Q: The target is an HIT domain-containing protein from the DPANN group.

Target sequence: MKSDDIFCKLYDVWKRDGKVIFENDHAYSILSVTPATPGHAIVIAKDHVKCLEELRGIALEGFVDAIPSTSLAIQGIYNSNPENMVRFYQSLKENPPVPPSADLAIRMLQDRNLRIKPDTAYNVGINVGGYAGQLVDHLHAQLFPRREKGPGMVTAMEKLLQE

Starting minibinder: SISLESLQLAAFAIMLLKEEGLDEEIAALFEKAKKNDPKGYREAFEALRRALKKVNKKNGGEEVLTAEQIDQLAKEFMEMFSSA

In silico complex, binder last:
């Protein structure tokens, strides 16, 4: 059994500090502190596994279920009060873990979609392997809420792979 | 330009260092990086590696990050400072 890694250790910190926006027995999620769009979240497996094929049965089901559940949790943040997301990015701007987090938080605070609740639309992706950008050998998915009609994952990947 | 994957990992590493009470090491690391020259970035990288090794010691000698992950994080962190 693998020892605790950075995600294992940070789960305890994030849970204590009220940063976990959704969890079940096998996965949890947080709002990104290096956000690409308002509501950008990360879904992280509780089991210390590298990729999906290392999960079986209820652990796999739990991780997969956490993806749409995180989308609902984000909607829930907005349903309570859209200013909750503003407060999250204001706090990130004032106390960033790294300087670029403050710049990204400012970008979120200026984003026209900041106060717009995302519907059920989102993109989700998992980087598998170092060639695909996986920097931590611990299964996690990036989740990006969408509010405007636009191109999807295939178009984004085409641009990346075509230079 | 620094990938968001690299920024995310750097942010997580700093959050862990802060949890472990290594605030002075974090401050020193950022001070060295602010010099914005090759020597400053090398010194920041070494400070990061030393700080992460202290985390492993505080974890009862059990590795929170493997040696490979620490090296990879250091490379991505240096990339972040080089782009700043």
């Amino acid at each position: 059994m693998k020892s605790d890694d950075i995600f294992c250790k940070l789960y305890d910190v994030w849970k204590r500090d009220g940063k976990v926006i959704f969890e079940n027995d096998h996965a949890y999620s947080i709002l990104s502190v290096t956000p690409a769009t308002p509501g950008h979240a990360i879904v992280i497996a509780k089991d210390h596994v590298k990729c999906l094929e290392e999960l079986r049965g209820i652990a796999l089901e739990g991780f997969v279920d956490a993806i749409p559940s995180t989308s609902l949790a984000i909607q829930g943040i907005y349903n309570s009060n859209p200013e909750n997301m503003v407060r999250f990015y204001q706090s990130l701007k004032e106390n960033p873990p790294v300087p670029p987090s403050a710049d990204l938080a400012i970008r979120m605070l200026q984003d026209r979609n900041l106060r717009i609740k995302p519907d059920t639309a989102y993109n989700v992706g998992i980087n598998v392997g170092g060639y695909a950008g996986q920097l931590v050998d611990h299964l996690h998915a990036q989740l990006f809420p969408r509010r405007e009609k636009g191109p999807g994952m295939v178009t984004a990947m085409e641009k990346l792979l075509q230079e | 330009s620094i990938s968001l994957e690299s920024l995310q990992l750097a942010a997580f590493a700093i959050m862990l260092l802060k949890e472990e009470g290594l605030d002075e090491e974090i401050a020193a690391l950022f001070e060295k990086a602010k010099k914005n020259d090759p020597k400053g970035y090398r010194e920041a990288f070494e400070a990061l590696r030393r700080a992460l090794k202290k985390v492993n010691k505080k974890n009862g000698g059990e590795e929170v990050l493997t040696a490979e992950q620490i090296d990879q994080l250091a490379k991505e962190f240096m990339e972040m400072f080089s782009s700043a």

A: Every structure and binding outcome discussed here is predicted by computation, not measured.

Q: What do the binder substitutions A11->V and M15->F do?

A: The variant comes out behind the start in the prediction. Both helix 1 side chains keep their partners and add target V33, with V11 also reaching target T34 and V98. However, binder F12, I14 and L65 lose contacts, so the added bulk may disturb the surrounding fit.

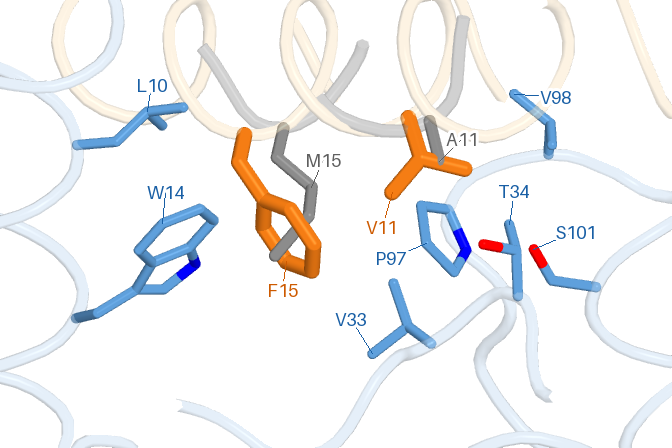
A11->V and M15->F near target W14, V33 and P97, with old side chains gray, new ones orange and target residues blue. The close-ups each come from a single predicted structure, whose polar contacts are dashed; the description keeps to bonds found in a majority of the models.

Q: What about A11->Y with L65->M?

A: That also falls behind. Tyrosine adds a hydrogen bond to target W14, but the loop methionine gives up leucine's contact with target I6, and binder F12 slips away from target I30 and I42.

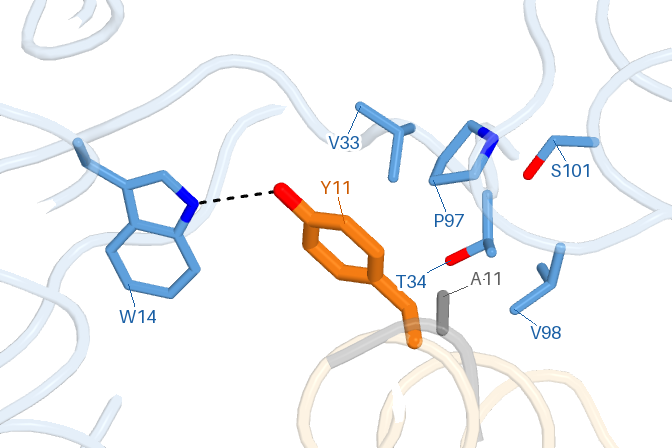
A11->Y near target W14, V33 and P97.

Q: And E5->D with Q8->S, in helix 1?

A: The prediction puts it behind. Aspartate keeps the hydrogen bond to target N127 but leaves L135. Serine loses glutamine's hydrogen bond to target Q142 and its contact with I42. These shorter side chains probably lack the reach.

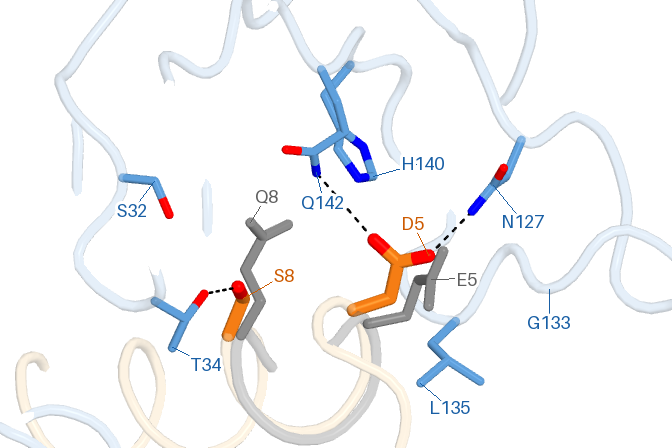
Q8->S and E5->D near target N127, L135 and Q142.

Q: How do L4->F and N59->Q fare?

A: They come out behind. Phenylalanine settles against target T34, A36 and L104, which leucine only grazes, while position 59 in helix 3 stays peripheral. Elsewhere, binder L16 and E62 lose target I6 and S3, respectively.

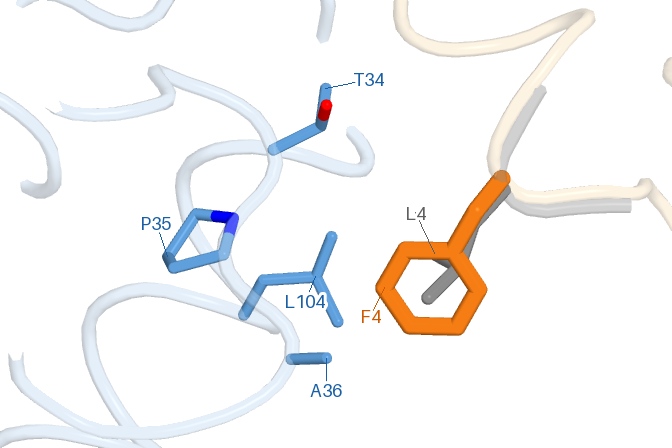
L4->F near target T34, A36 and L104.

Q: What happens with F12->M and E19->R?

A: The prediction is about level, so the start remains the current lead. Methionine keeps target F7, L10 and W14, trading I30 and I42 for I6. Arginine swaps a salt bridge with target R16 for one with D12, and hydrogen-bonds to target K9's backbone while approaching its positive charge. Gains and losses may cancel.

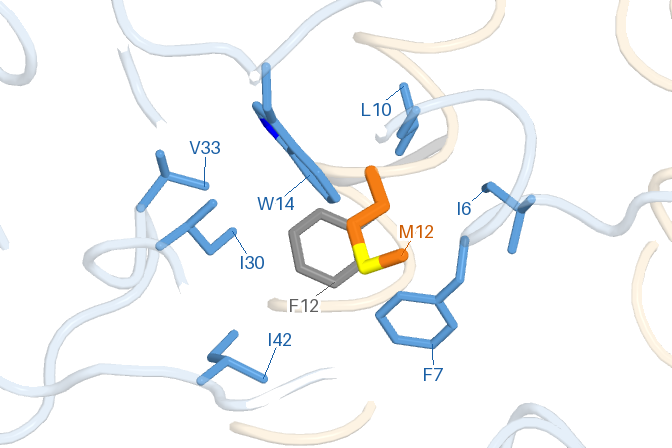
F12->M among target F7, L10, W14 and I42.

Q: And E5->F with V64->A?

A: This variant lands behind. Phenylalanine still meets target L135 but cannot make glutamate's hydrogen bond to N127. The binder loop also loses its backbone hydrogen bond to target I6. Either loss could matter.

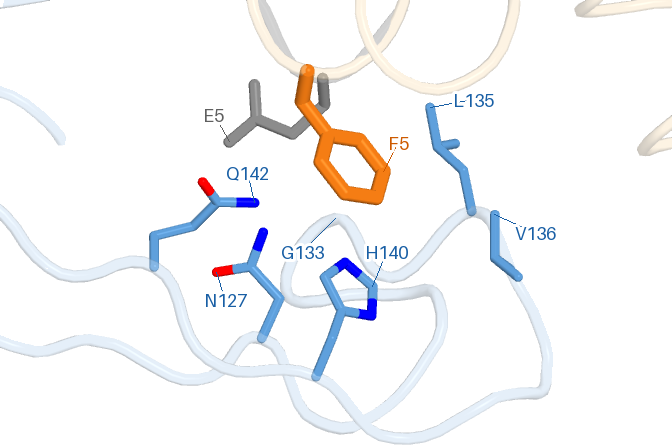
E5->F near target N127 and L135.

Q: What about A11->V with F12->Q?

A: It trails the current lead. Valine adds target V33 and V98, but glutamine retains only target L10 from the ring's hydrophobic cluster, losing F7, W14, I30 and I42. A polar amide probably suits that greasy patch poorly.

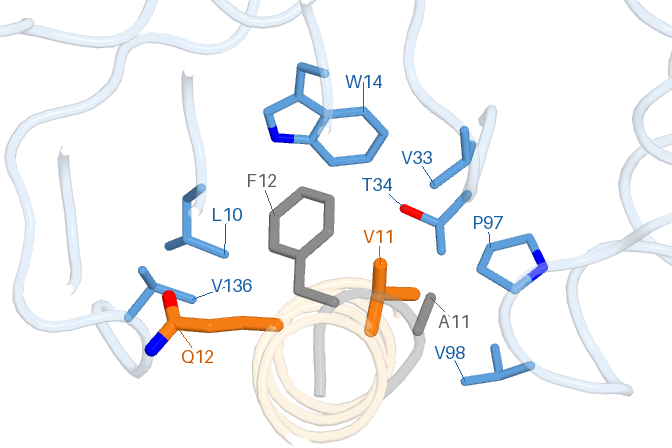
F12->Q and A11->V near target L10, W14 and P97.

Q: How about L4->H with L16->K?

A: The prediction places it far behind. Histidine gains a hydrogen bond to target T34's backbone, but lysine loses leucine's contact with target I6. Binder E5 also shifts from target N127 to H140 and the L135 backbone. A charge at position 16, near target K9 and L10, may be unfavorable.

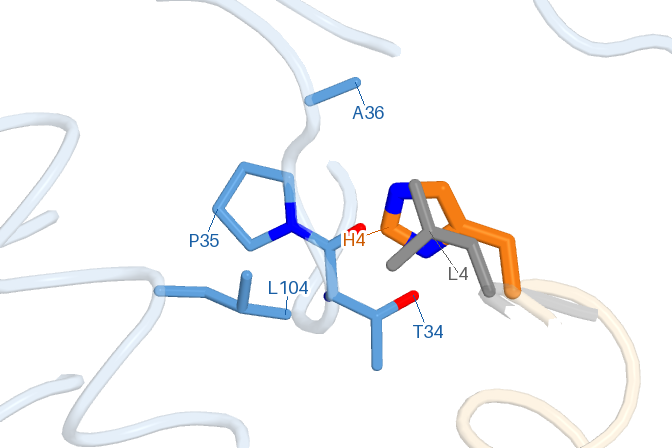
L4->H near target T34 and A36.

Q: And L9->F with N59->Y?

A: The pair comes out behind. In helix 1, phenylalanine keeps target V136 but loses L135, perhaps because the ring fits awkwardly. Tyrosine only skims target D4 and K9, and binder L16, F30 and E62 lose contacts.

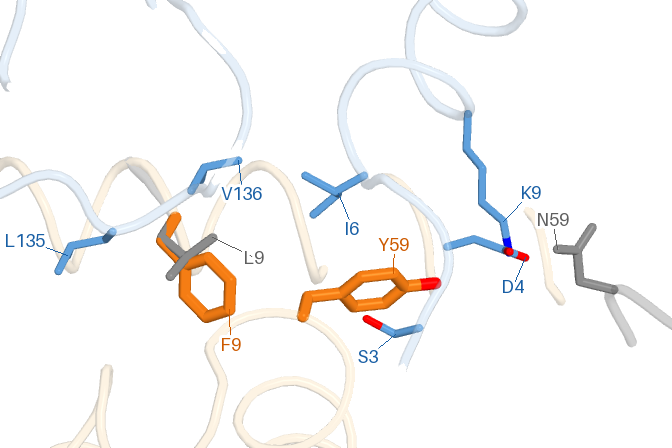
L9->F and N59->Y with target D4, K9, L135 and V136.

Q: What do E5->K and V64->I do?

A: They drop far behind. Lysine reverses the charge and hydrogen-bonds to target H140 instead of N127. Isoleucine touches target I6 and K9, but the backbone hydrogen bond disappears. The same bonds go missing with E5->F and V64->A, though neither variant separates their effects.

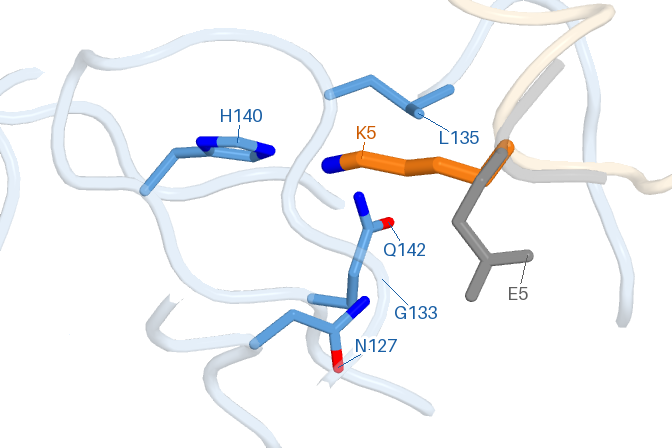
E5->K near target N127, L135 and H140.

Q: And L7->R with M15->Y?

A: This one also comes out far behind. Arginine keeps leucine's partners, target T34 and P100, while tyrosine keeps target W14 and P97 and adds V33. The contacts don't explain the decline.

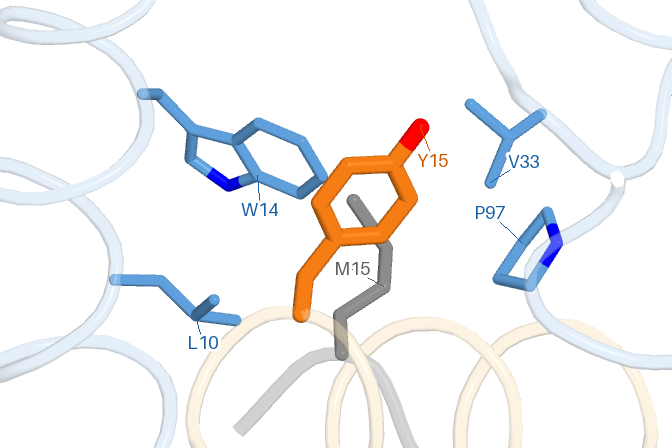
M15->Y near target W14, V33 and P97.

Q: What about S6->A with L65->F?

A: It comes out ahead in the prediction and becomes the current lead, carrying both substitutions forward. Alanine, like serine, only brushes target L135, and phenylalanine keeps the loop against target I6. Nearby contacts shift both ways: binder L16 gains target K9, for instance, while binder F12 loses target I30 and I42. Alanine's helix preference or the larger ring may help, but neither is isolated.

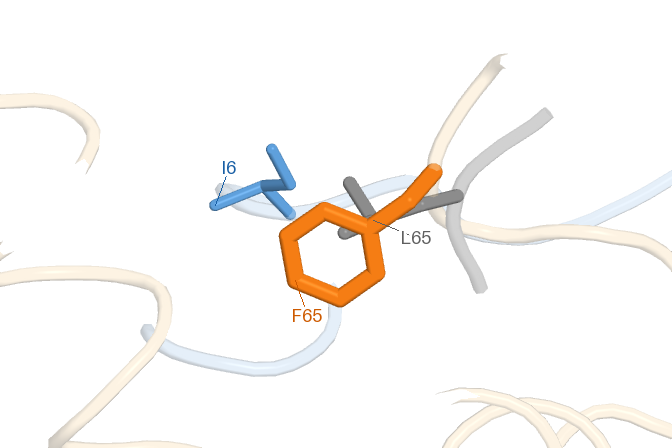
L65->F beside target I6.

Q: How do Q8->E and I14->V fare?

A: They finish about even with the current lead and are not kept. Glutamate preserves the hydrogen bond to target Q142 while losing I42, and the smaller valine still reaches target P97 and V98.

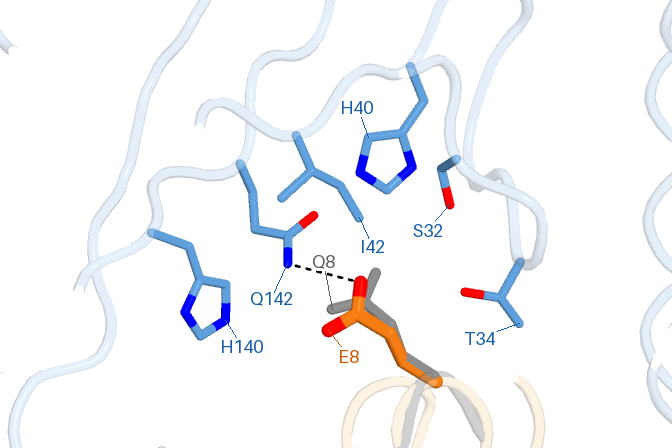
Q8->E near target I42 and Q142.

Q: And L9->V with E62->I?

A: That variant falls behind. Valine holds target L135 and adds V136, but isoleucine loosens the loop's contact with target S3. Binder N59 and F81 also lose target D4 and P99, respectively, so the cost may lie away from position 9.

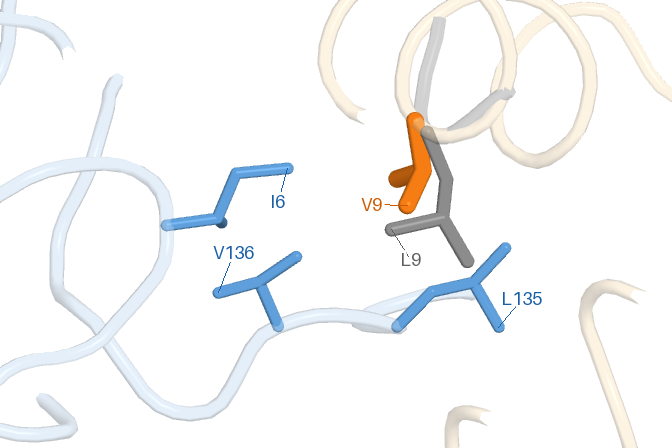
L9->V near target L135 and V136.

Q: What happens with L9->I and M80->Q?

A: The prediction puts it ahead, and both substitutions join the current lead. Isoleucine extends leucine's contact with target L135 to F7 and V136. In helix 4, glutamine gives up methionine's contacts with target V98 and P100. A better hydrophobic fit at position 9 is plausible, though the credit belongs to the pair.

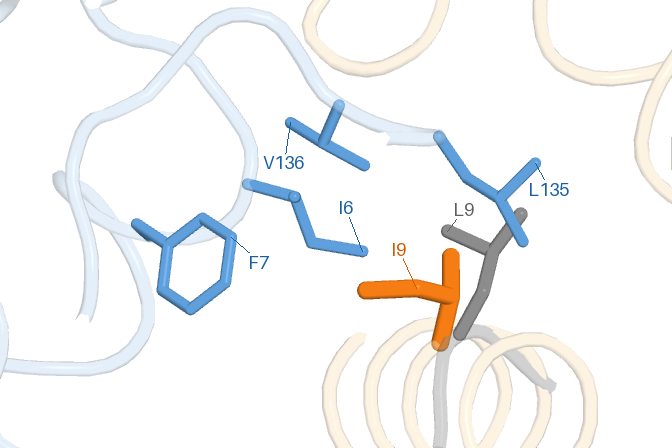
L9->I near target F7, L135 and V136.

Q: And K35->A with A84->S?

A: The result is about level, and the current lead stays. Neither position, in helix 2 or at the chain's end, steadily engages the target before or after.

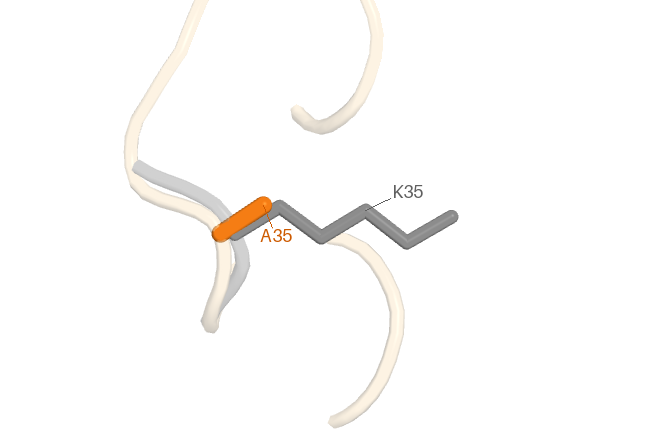
K35->A, with no target residue close enough to draw.

Q: What about L16->W with Q72->I?

A: It comes out far behind. Tryptophan keeps target I6 and adds K9 and L10, but binder V64 loses its backbone hydrogen bond to target I6, suggesting that the large ring displaces the loop. Position 72 in helix 4 loses only a glancing contact with target L135.

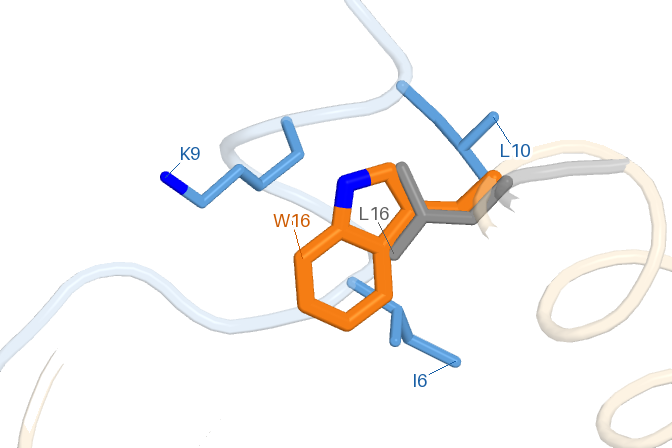
L16->W near target I6, K9 and L10.

Q: And L7->I with E76->M?

A: The prediction leaves this pair far behind. Isoleucine keeps target P100 but loses T34, and methionine in helix 4 drops glutamate's contact with target L135. Binder L4 also leaves target A36 and L104, so the start of helix 1 may sit less snugly.

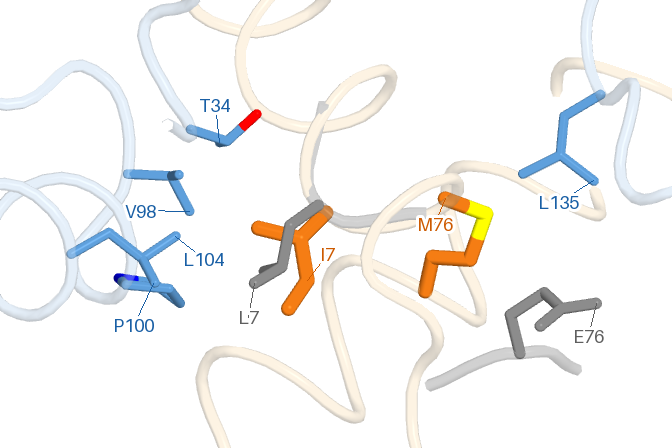
L7->I and E76->M with target T34, P100 and L135.

Q: Which design is best overall?

A: The one carrying S6->A, L9->I, L65->F and M80->Q comes out ahead of the start, with a confidently predicted interface.

Final sequence: SISLEALQIAAFAIMLLKEEGLDEEIAALFEKAKKNDPKGYREAFEALRRALKKVNKKNGGEEVFTAEQIDQLAKEFMEQFSSA

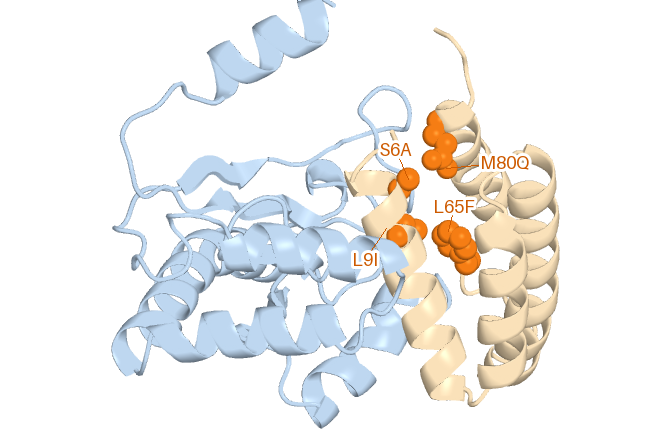
The final complex, with the target pale blue, the binder pale orange and side chains that differ from the start as orange spheres.

Q: What does this target want from a binder?

A: The predictions favor a mostly hydrophobic face on helix 1. Binder F12 sits among target F7, L10, W14, I30 and I42; binder I9 meets target F7, L135 and V136; and leucines at 7 and 16 rest against target T34 and P100, and I6, respectively. Binder A11, I14 and M15 cover the area around target P97 and V98.

They also favor hydrogen bonds from binder E5 to target N127, from glutamine or glutamate at 8 to target Q142, and between the backbones of binder V64 and target I6. Beside that loop bond, binder F65 ends up against target V136.

Because the substitutions come in pairs, individual lessons remain inferences. Still, the predictions discourage extra bulk at 11, 15 or 16, a polar residue at 12, shortening 5 and 8, and positive charge at 5, 7 or 16. They favor close fits that preserve those hydrogen bonds over larger side chains that merely touch more of the target.